Redesigning a nanobody against a DUF4242 protein

The target is a bacterial DUF4242 domain-containing protein: MAPMHTYMVDCDLPGMTREQLAGSQARIQRACEQAAARGDVVRYLRAIWVPVDGRVMYLFQAPDATAVEAVCRAAEVPFLRVVDAVDGNGL

The starting nanobody, numbered sequentially along its chain: QVQLQESGGGLVQAGDSLRLSCAASGRTSSIILMGWFRQAPGKEREFVAGIFWRSGDGHYADFVKGRFTISRDNVKNTVYLQMNSLKPEDTAVYYCAARTRFTGGFRPEDFDYWGQGTQVTVSS

Here is the predicted structure of the unmutated complex.
Amino acid sequence: MAPMHTYMVDCDLPGMTREQLAGSQARIQRACEQAAARGDVVRYLRAIWVPVDGRVMYLFQAPDATAVEAVCRAAEVPFLRVVDAVDGNGL
Amino acid sequence: QVQLQESGGGLVQAGDSLRLSCAASGRTSSIILMGWFRQAPGKEREFVAGIFWRSGDGHYADFVKGRFTISRDNVKNTVYLQMNSLKPEDTAVYYCAARTRFTGGFRPEDFDYWGQGTQVTVSS
């Protein structure tokens, strides 16, 4: 089993509403369930939304970035980048 | 392989409304996002509004503040920008743009195809 890493998906979404964020999260969770059915383990953790900047960062755990990108495509969540991230243990 | 044609610009007075249209042709099935940018003399091209083609979700620059509404007609492959309560500072050339790549944001370099622009002039 490949080790799991944390990934940040960085999105530029000016003017996003709470309803749009909730909708994207529901689509992400559904996409993760569908990926698991194919044997691709991708776990959605949470979103960090910075409304003043129009930025959203979605956090995942997955074996690689390609698995995260596939979930984002299935969820129709376009992104700037998917990057390795390290959780600062609640900093 | 996507062509964009804007229409609806013109000269209006402050407080007036205008509706811009952008018709897309060619390989329109590949469109992910369409949007409007504007460029005033001596300024950089700036994002105004964008709409994700499949979901219909709209996104707006802060300066819009509810005055403009972006919408789409999937049958006509056309995007609209309804501009209400126009101000002299809205004077600019308005460009329609489209992106066929999945990745990207709302910067000019994130869009693959551009219209030629339509002038909007708002007199005080």

Every structure and binding effect described here is computed, and none has been measured.

Round 1. In which direction does R54N + D57Y shift the nanobody's predicted affinity?

Result: Neither; affinity is likely about the same, and the starting design remains the running best. In the binder's CDR2 loop, R54 forms a salt bridge with target E76, which N54 gives up, although binder S55 now hydrogen bonds to that glutamate. D57 only grazes target Q20, whereas Y57 reaches target R27 and hydrogen bonds to it. The gains and losses may cancel.

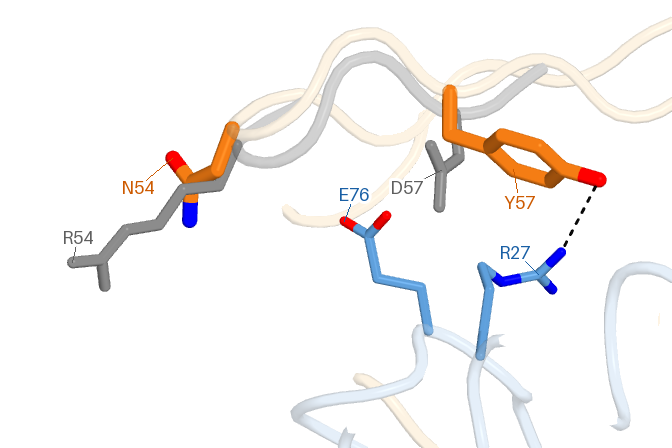
R54N + D57Y near target R27 and E76, with the old binder laid onto the new pose; old side chains are gray, new ones orange and target residues blue. Only one of the repeated predictions is pictured each time, with dashes for its possible hydrogen bonds; some don't hold up in repeat predictions, and the text doesn't count them.

Round 2. With R54Q + H59Y, would you expect a stronger or weaker binder?

Result: Weaker, by prediction. Q54 still touches target E76 but has no charge to pair with it. H59, also in CDR2, lies against target L13, P14 and M16 and hydrogen bonds to the P14 backbone. The longer Y59 keeps only L13 and M16. Either lost polar interaction could account for the decline.

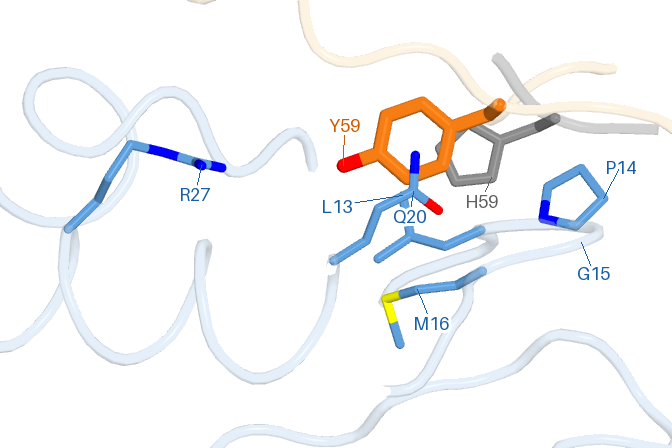
H59Y beside target L13, P14 and M16.

Round 3. Is H59W + F102V predicted to improve binding, or is it a liability?

Result: It's a large liability, and no reliable complex is predicted. In the running best, F102 of the binder's CDR3 loop rests against target C72, R73 and the stretch from E76 to F79. Valine is probably too small to cover that surface, while tryptophan may be too bulky for the place H59 occupies.

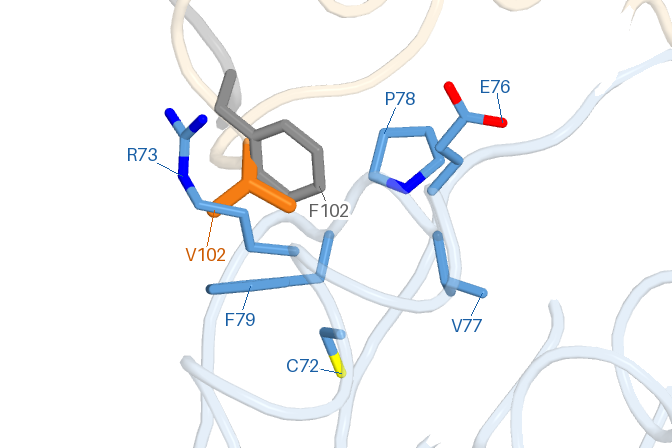
F102V beside target C72, R73 and E76 to F79.

Round 4. Does F52W + G104S weaken or strengthen the modelled grip on the target?

Result: It weakens it greatly, leaving the binder's placement uncertain. F52 in CDR2 touches target L13 and P78, and G104 in CDR3 makes a backbone-to-backbone hydrogen bond with target F79. Both changes add bulk, and glycine often allows a closeness or backbone shape that other residues cannot, so either might disturb the fit.

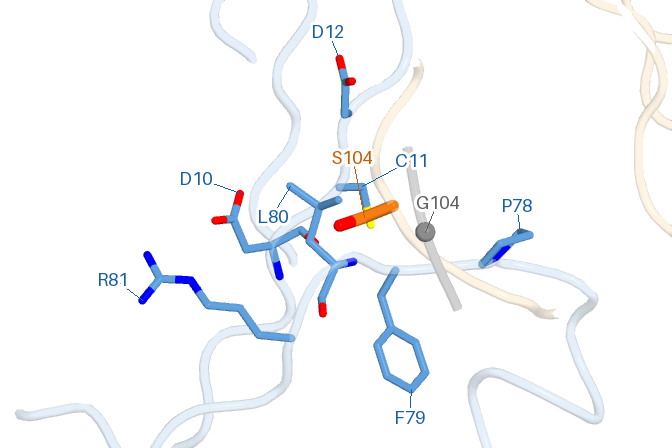
G104S near target D12, F79 and L80, with the variant laid onto the earlier design's pose.

Round 5. Is H59Y + G105A likely to harm binding?

Result: Yes, it is likely harmful. Y59 reaches target Q20 this time but again loses P14 and the hydrogen bond to it. In CDR3, G105 only brushes target D12 and L80. A105 sits against D12, while neighboring binder F106 loses its contact and backbone hydrogen bond with that residue. The added methyl may nudge the loop out of place.

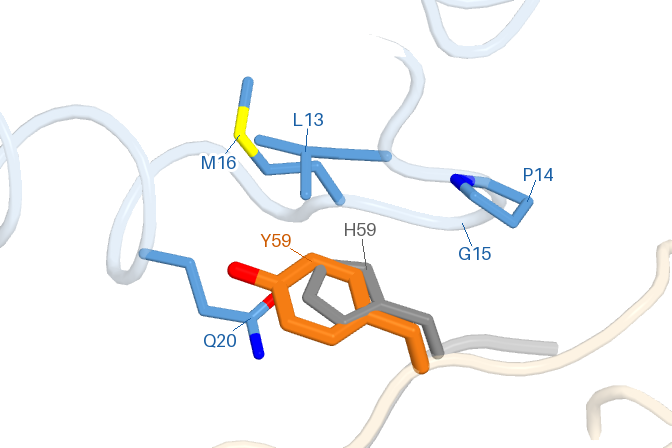
H59Y near target L13, P14, M16 and Q20.

Round 6. Which way does R99A + G105T move predicted affinity?

Result: Sharply downward, with no dependable binding arrangement. R99 in CDR3 hardly meets target P78, so shortening it costs little direct contact, though it could help support the loop. Threonine puts a branched side chain next to target D12 and L80, where there may be too little room.

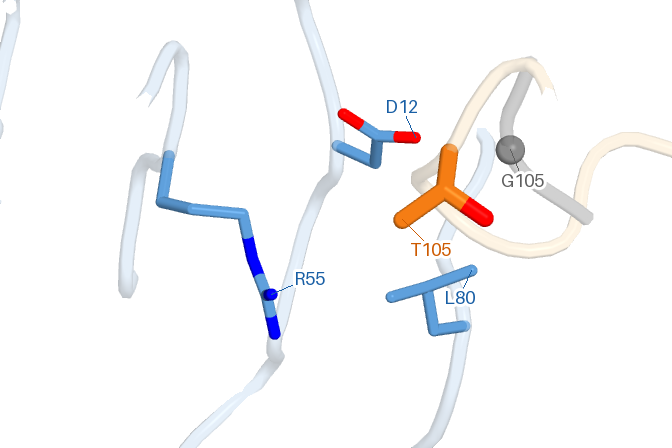
G105T near target D12 and L80, with the variant laid onto the earlier design's pose.

Round 7. Would you expect F52I + D57E to make a stronger or weaker binder?

Result: Stronger, by prediction, and this becomes the running best. E57 lies along target Q20 and forms a salt bridge with target R27, which the shorter aspartate does not. I52 keeps target P78 but lets go of L13. Elsewhere, binder Y60 gains a backbone hydrogen bond with target P14, and binder T103 shifts from target F79 to L80. The new charge pair is a plausible cause, but the two changes are not tested separately.

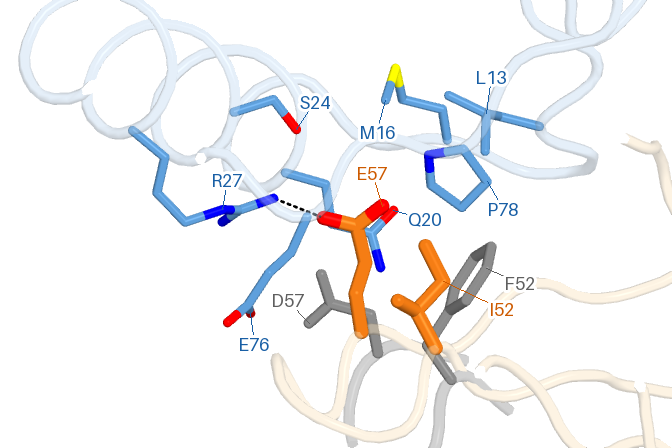
F52I + D57E with target L13, Q20, R27 and P78.

Round 8. Is R99K + G104S an expected improvement or a liability?

Result: A large liability for predicted binding. K99 makes no lasting target contact, though R99 had little to lose. S104 keeps the backbone bond to target F79, adds hydrogen bonds to the backbones of D12 and L80, and touches D12, P78 and F79. Binder T103 loses target L80, but the contacts do not explain so steep a fall. Strain in the loop is one possibility.

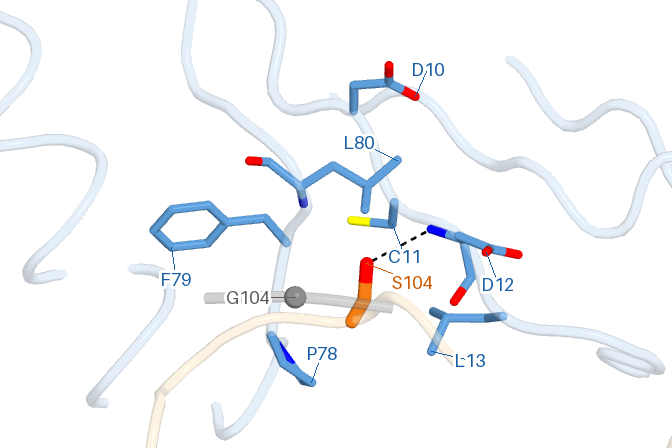
G104S among target D12, P78, F79 and L80.

Round 9. Does G58D + G104V loosen or tighten the predicted grip?

Result: It loosens it greatly, and the complex cannot be modelled with confidence. G58 in CDR2 and G104 both bind through their backbones, to target Q20 and F79 respectively. Aspartate adds a negative charge beside the binder's own E57, and valine adds branching where the two backbones meet. Either could be responsible.

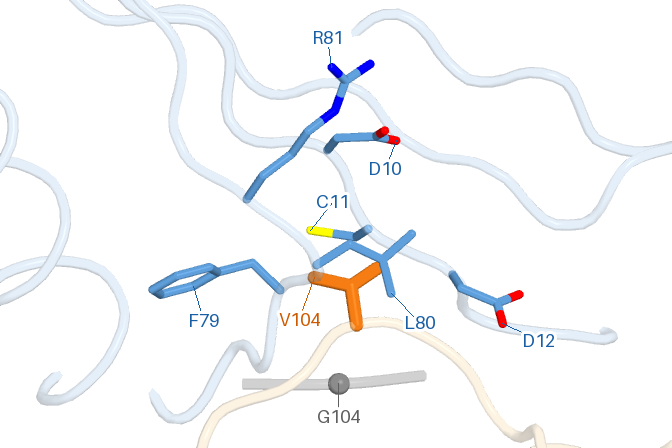
G104V near target D12, F79 and L80, with the variant laid onto the earlier design's pose.

Round 10. Is E57W + G58V likely to be harmful to binding?

Result: Yes, likely very harmful. W57 leans on target R27 but gives up the salt bridge and the contact with Q20. V58 retains its backbone hydrogen bond to Q20. Binder Y60 loses its bond to target P14, and binder D110 comes close to the like-charged target D12. The lost salt bridge may contribute, although valine could also distort CDR2.

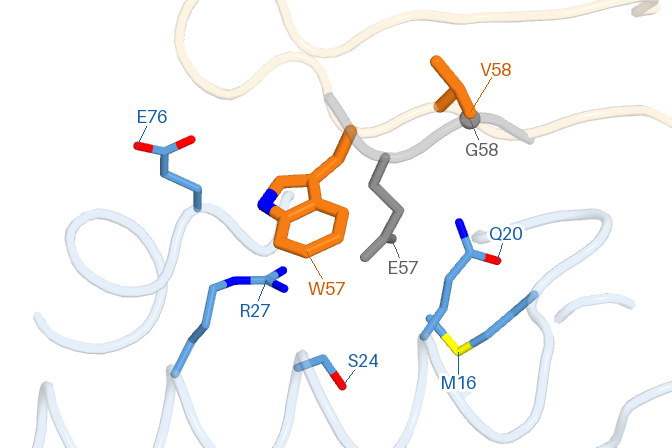
E57W + G58V near target Q20 and R27.

Round 11. In which direction does S55N + G104S shift expected affinity?

Result: Steeply downward in the prediction, with no trustworthy placement for the binder. In the running best, the backbone of S55 in CDR2 hydrogen bonds to target E76, something asparagine could in principle preserve. G104S has now accompanied a large loss with three different partners, which makes it the likelier culprit.

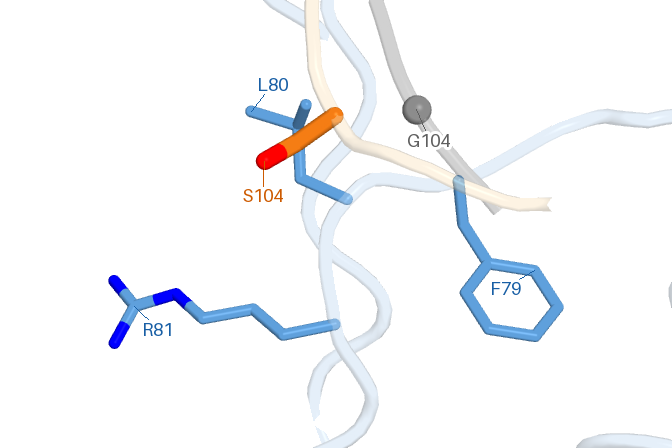
G104S near target F79, L80 and R81, with the variant laid onto the earlier design's pose.

Round 12. With L33P + G58W, would you predict a stronger or weaker binder?

Result: Stronger, by prediction, and both changes join the running best. W58 keeps the backbone hydrogen bond to target Q20 and adds side-chain contact with it; a flat ring can stack well against a glutamine amide. In CDR1, L33 only skims target P78 and P33 makes no persistent contact, so any effect there is probably on loop shape. The gain comes even though binder Y60 loses its bond to target P14, F106 loses contact with target D12 and L13, and D110 approaches D12.

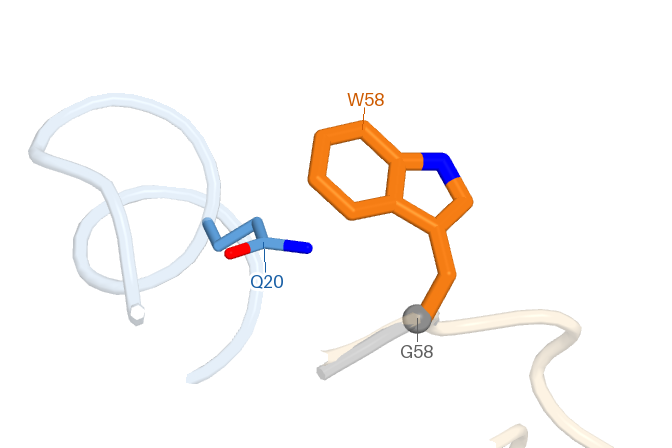
G58W beside target Q20.

Round 13. Should T103S + G105A improve binding, or be a liability?

Result: It's predicted to be a large liability. S103, a methyl group smaller than threonine, touches target F79 instead of L80. A105 presses against target D12 and L80, and binder F106 loses its backbone hydrogen bond to D12. That bond also vanishes with G105A in round 5, suggesting that even a small side chain here interferes with it.

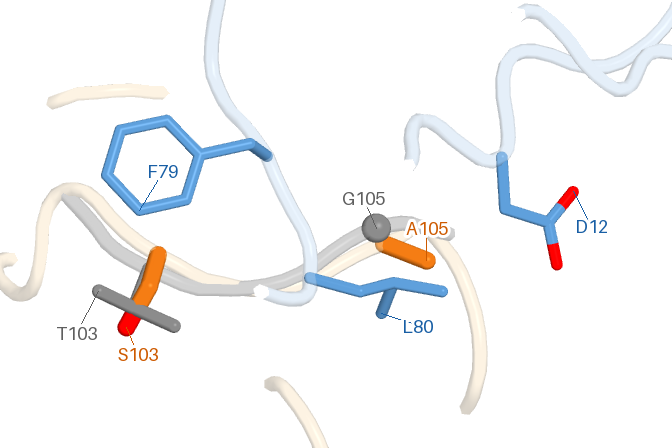
T103S + G105A near target D12, F79 and L80.

Round 14. Does S55R + G105T weaken or strengthen the computed grip?

Result: It weakens it greatly, and no convincing complex emerges. S55 now only brushes target E76. Arginine might pair with that glutamate, but it also adds positive charge beside binder R54. Threonine at 105 coincides with the same failure in round 6, so crowding near target D12 is a reasonable suspicion.

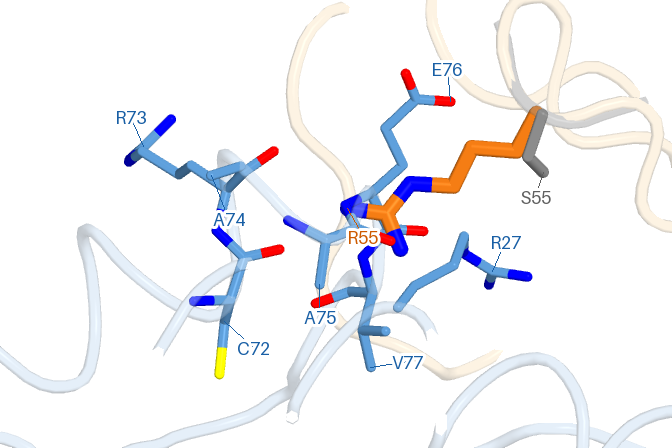
S55R near target R27, R73 and E76, with the variant laid onto the earlier design's pose.

Round 15. Is F102R + T103R likely to hurt binding?

Result: Yes, likely by a wide margin. Of the broad target patch that F102 covers, R102 touches only R73, whose positive charge it shares. R103 trades target L80 for F79 and forms a salt bridge with target E69, while binder R54 loses its bridge to E76. The new charge pair apparently cannot make up for the lost packing and added repulsion.

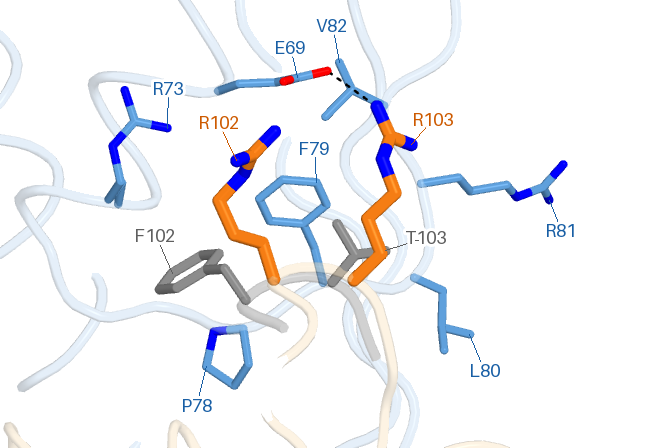
F102R + T103R near target E69, R73, F79 and L80.

Round 16. Which way does R54N + T103F push predicted affinity?

Result: Downward. N54 still touches target E76 but cannot form the salt bridge, and F103 lies against target F79 in place of L80. R54N is tolerated in round 1, where new contacts with target R27 and E76 may compensate. No such gains appear here, though the bulky phenylalanine could also be at fault.

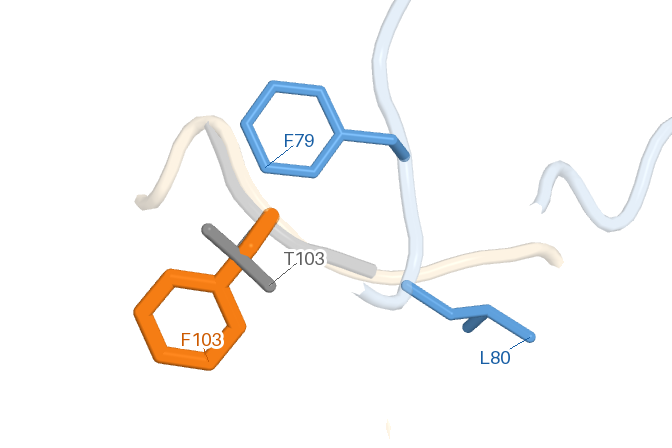
T103F beside target F79 and L80.

Round 17. Would you expect a stronger or weaker binder from W58L + F102E?

Result: Weaker, by prediction. L58 keeps the backbone hydrogen bond to target Q20 but loses the side-chain contact. E102 forms a salt bridge with target R73 and still touches F79, yet leaves C72, E76, V77 and P78. Complementary charge seems a poor substitute for a ring on this largely nonpolar patch, although the loss of W58 may count too.

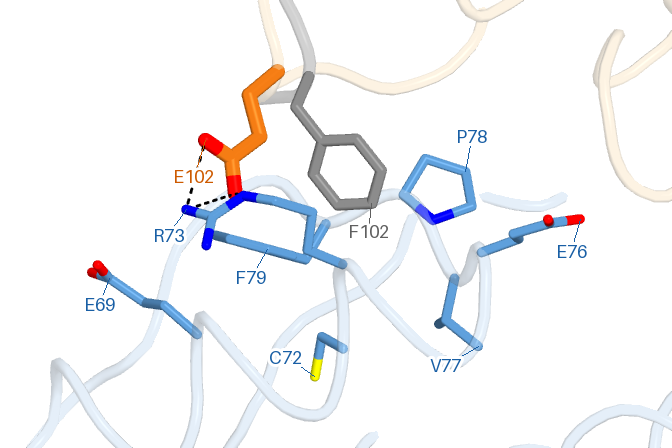
F102E near target C72, R73 and E76 to F79.

The best design overall comes from round 12 and carries L33P + F52I + D57E + G58W. It is predicted to bind far better than the start, with a confidently modelled interface.

Its sequence is: QVQLQESGGGLVQAGDSLRLSCAASGRTSSIIPMGWFRQAPGKEREFVAGIIWRSGEWHYADFVKGRFTISRDNVKNTVYLQMNSLKPEDTAVYYCAARTRFTGGFRPEDFDYWGQGTQVTVSS

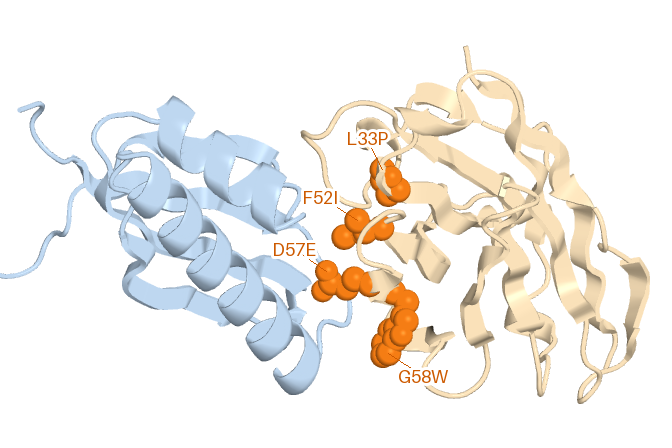
The whole final complex, with the target pale blue, the binder pale orange and the side chains that differ from the start as orange spheres.

So what does this target want? Because the changes come in pairs, each preference is an inference. In CDR3, the predictions favor phenylalanine at binder position 102, covering target C72, R73 and E76 to F79, and threonine at 103 beside target L80. They favor glycine at 104 and 105, which seems to let the binder backbone hydrogen bond to target F79 and D12.

In CDR2, they favor arginine at 54 for target E76, glutamate at 57 for target R27, and tryptophan at 58 against target Q20. Histidine at 59 suits the target's L13, P14 and M16 loop. Nonpolar side chains complete the interface, with binder I52 on target P78, and F106 and framework F47 on target P14.

The predictions argue against any side chain tried at 104 or 105, a small or charged residue at 102, and a larger ring at 59. Added hydrogen bonds or salt bridges do not rescue the designs that alter those CDR3 positions, so the favored approach is to preserve that loop and seek gains around the target's Q20 and R27.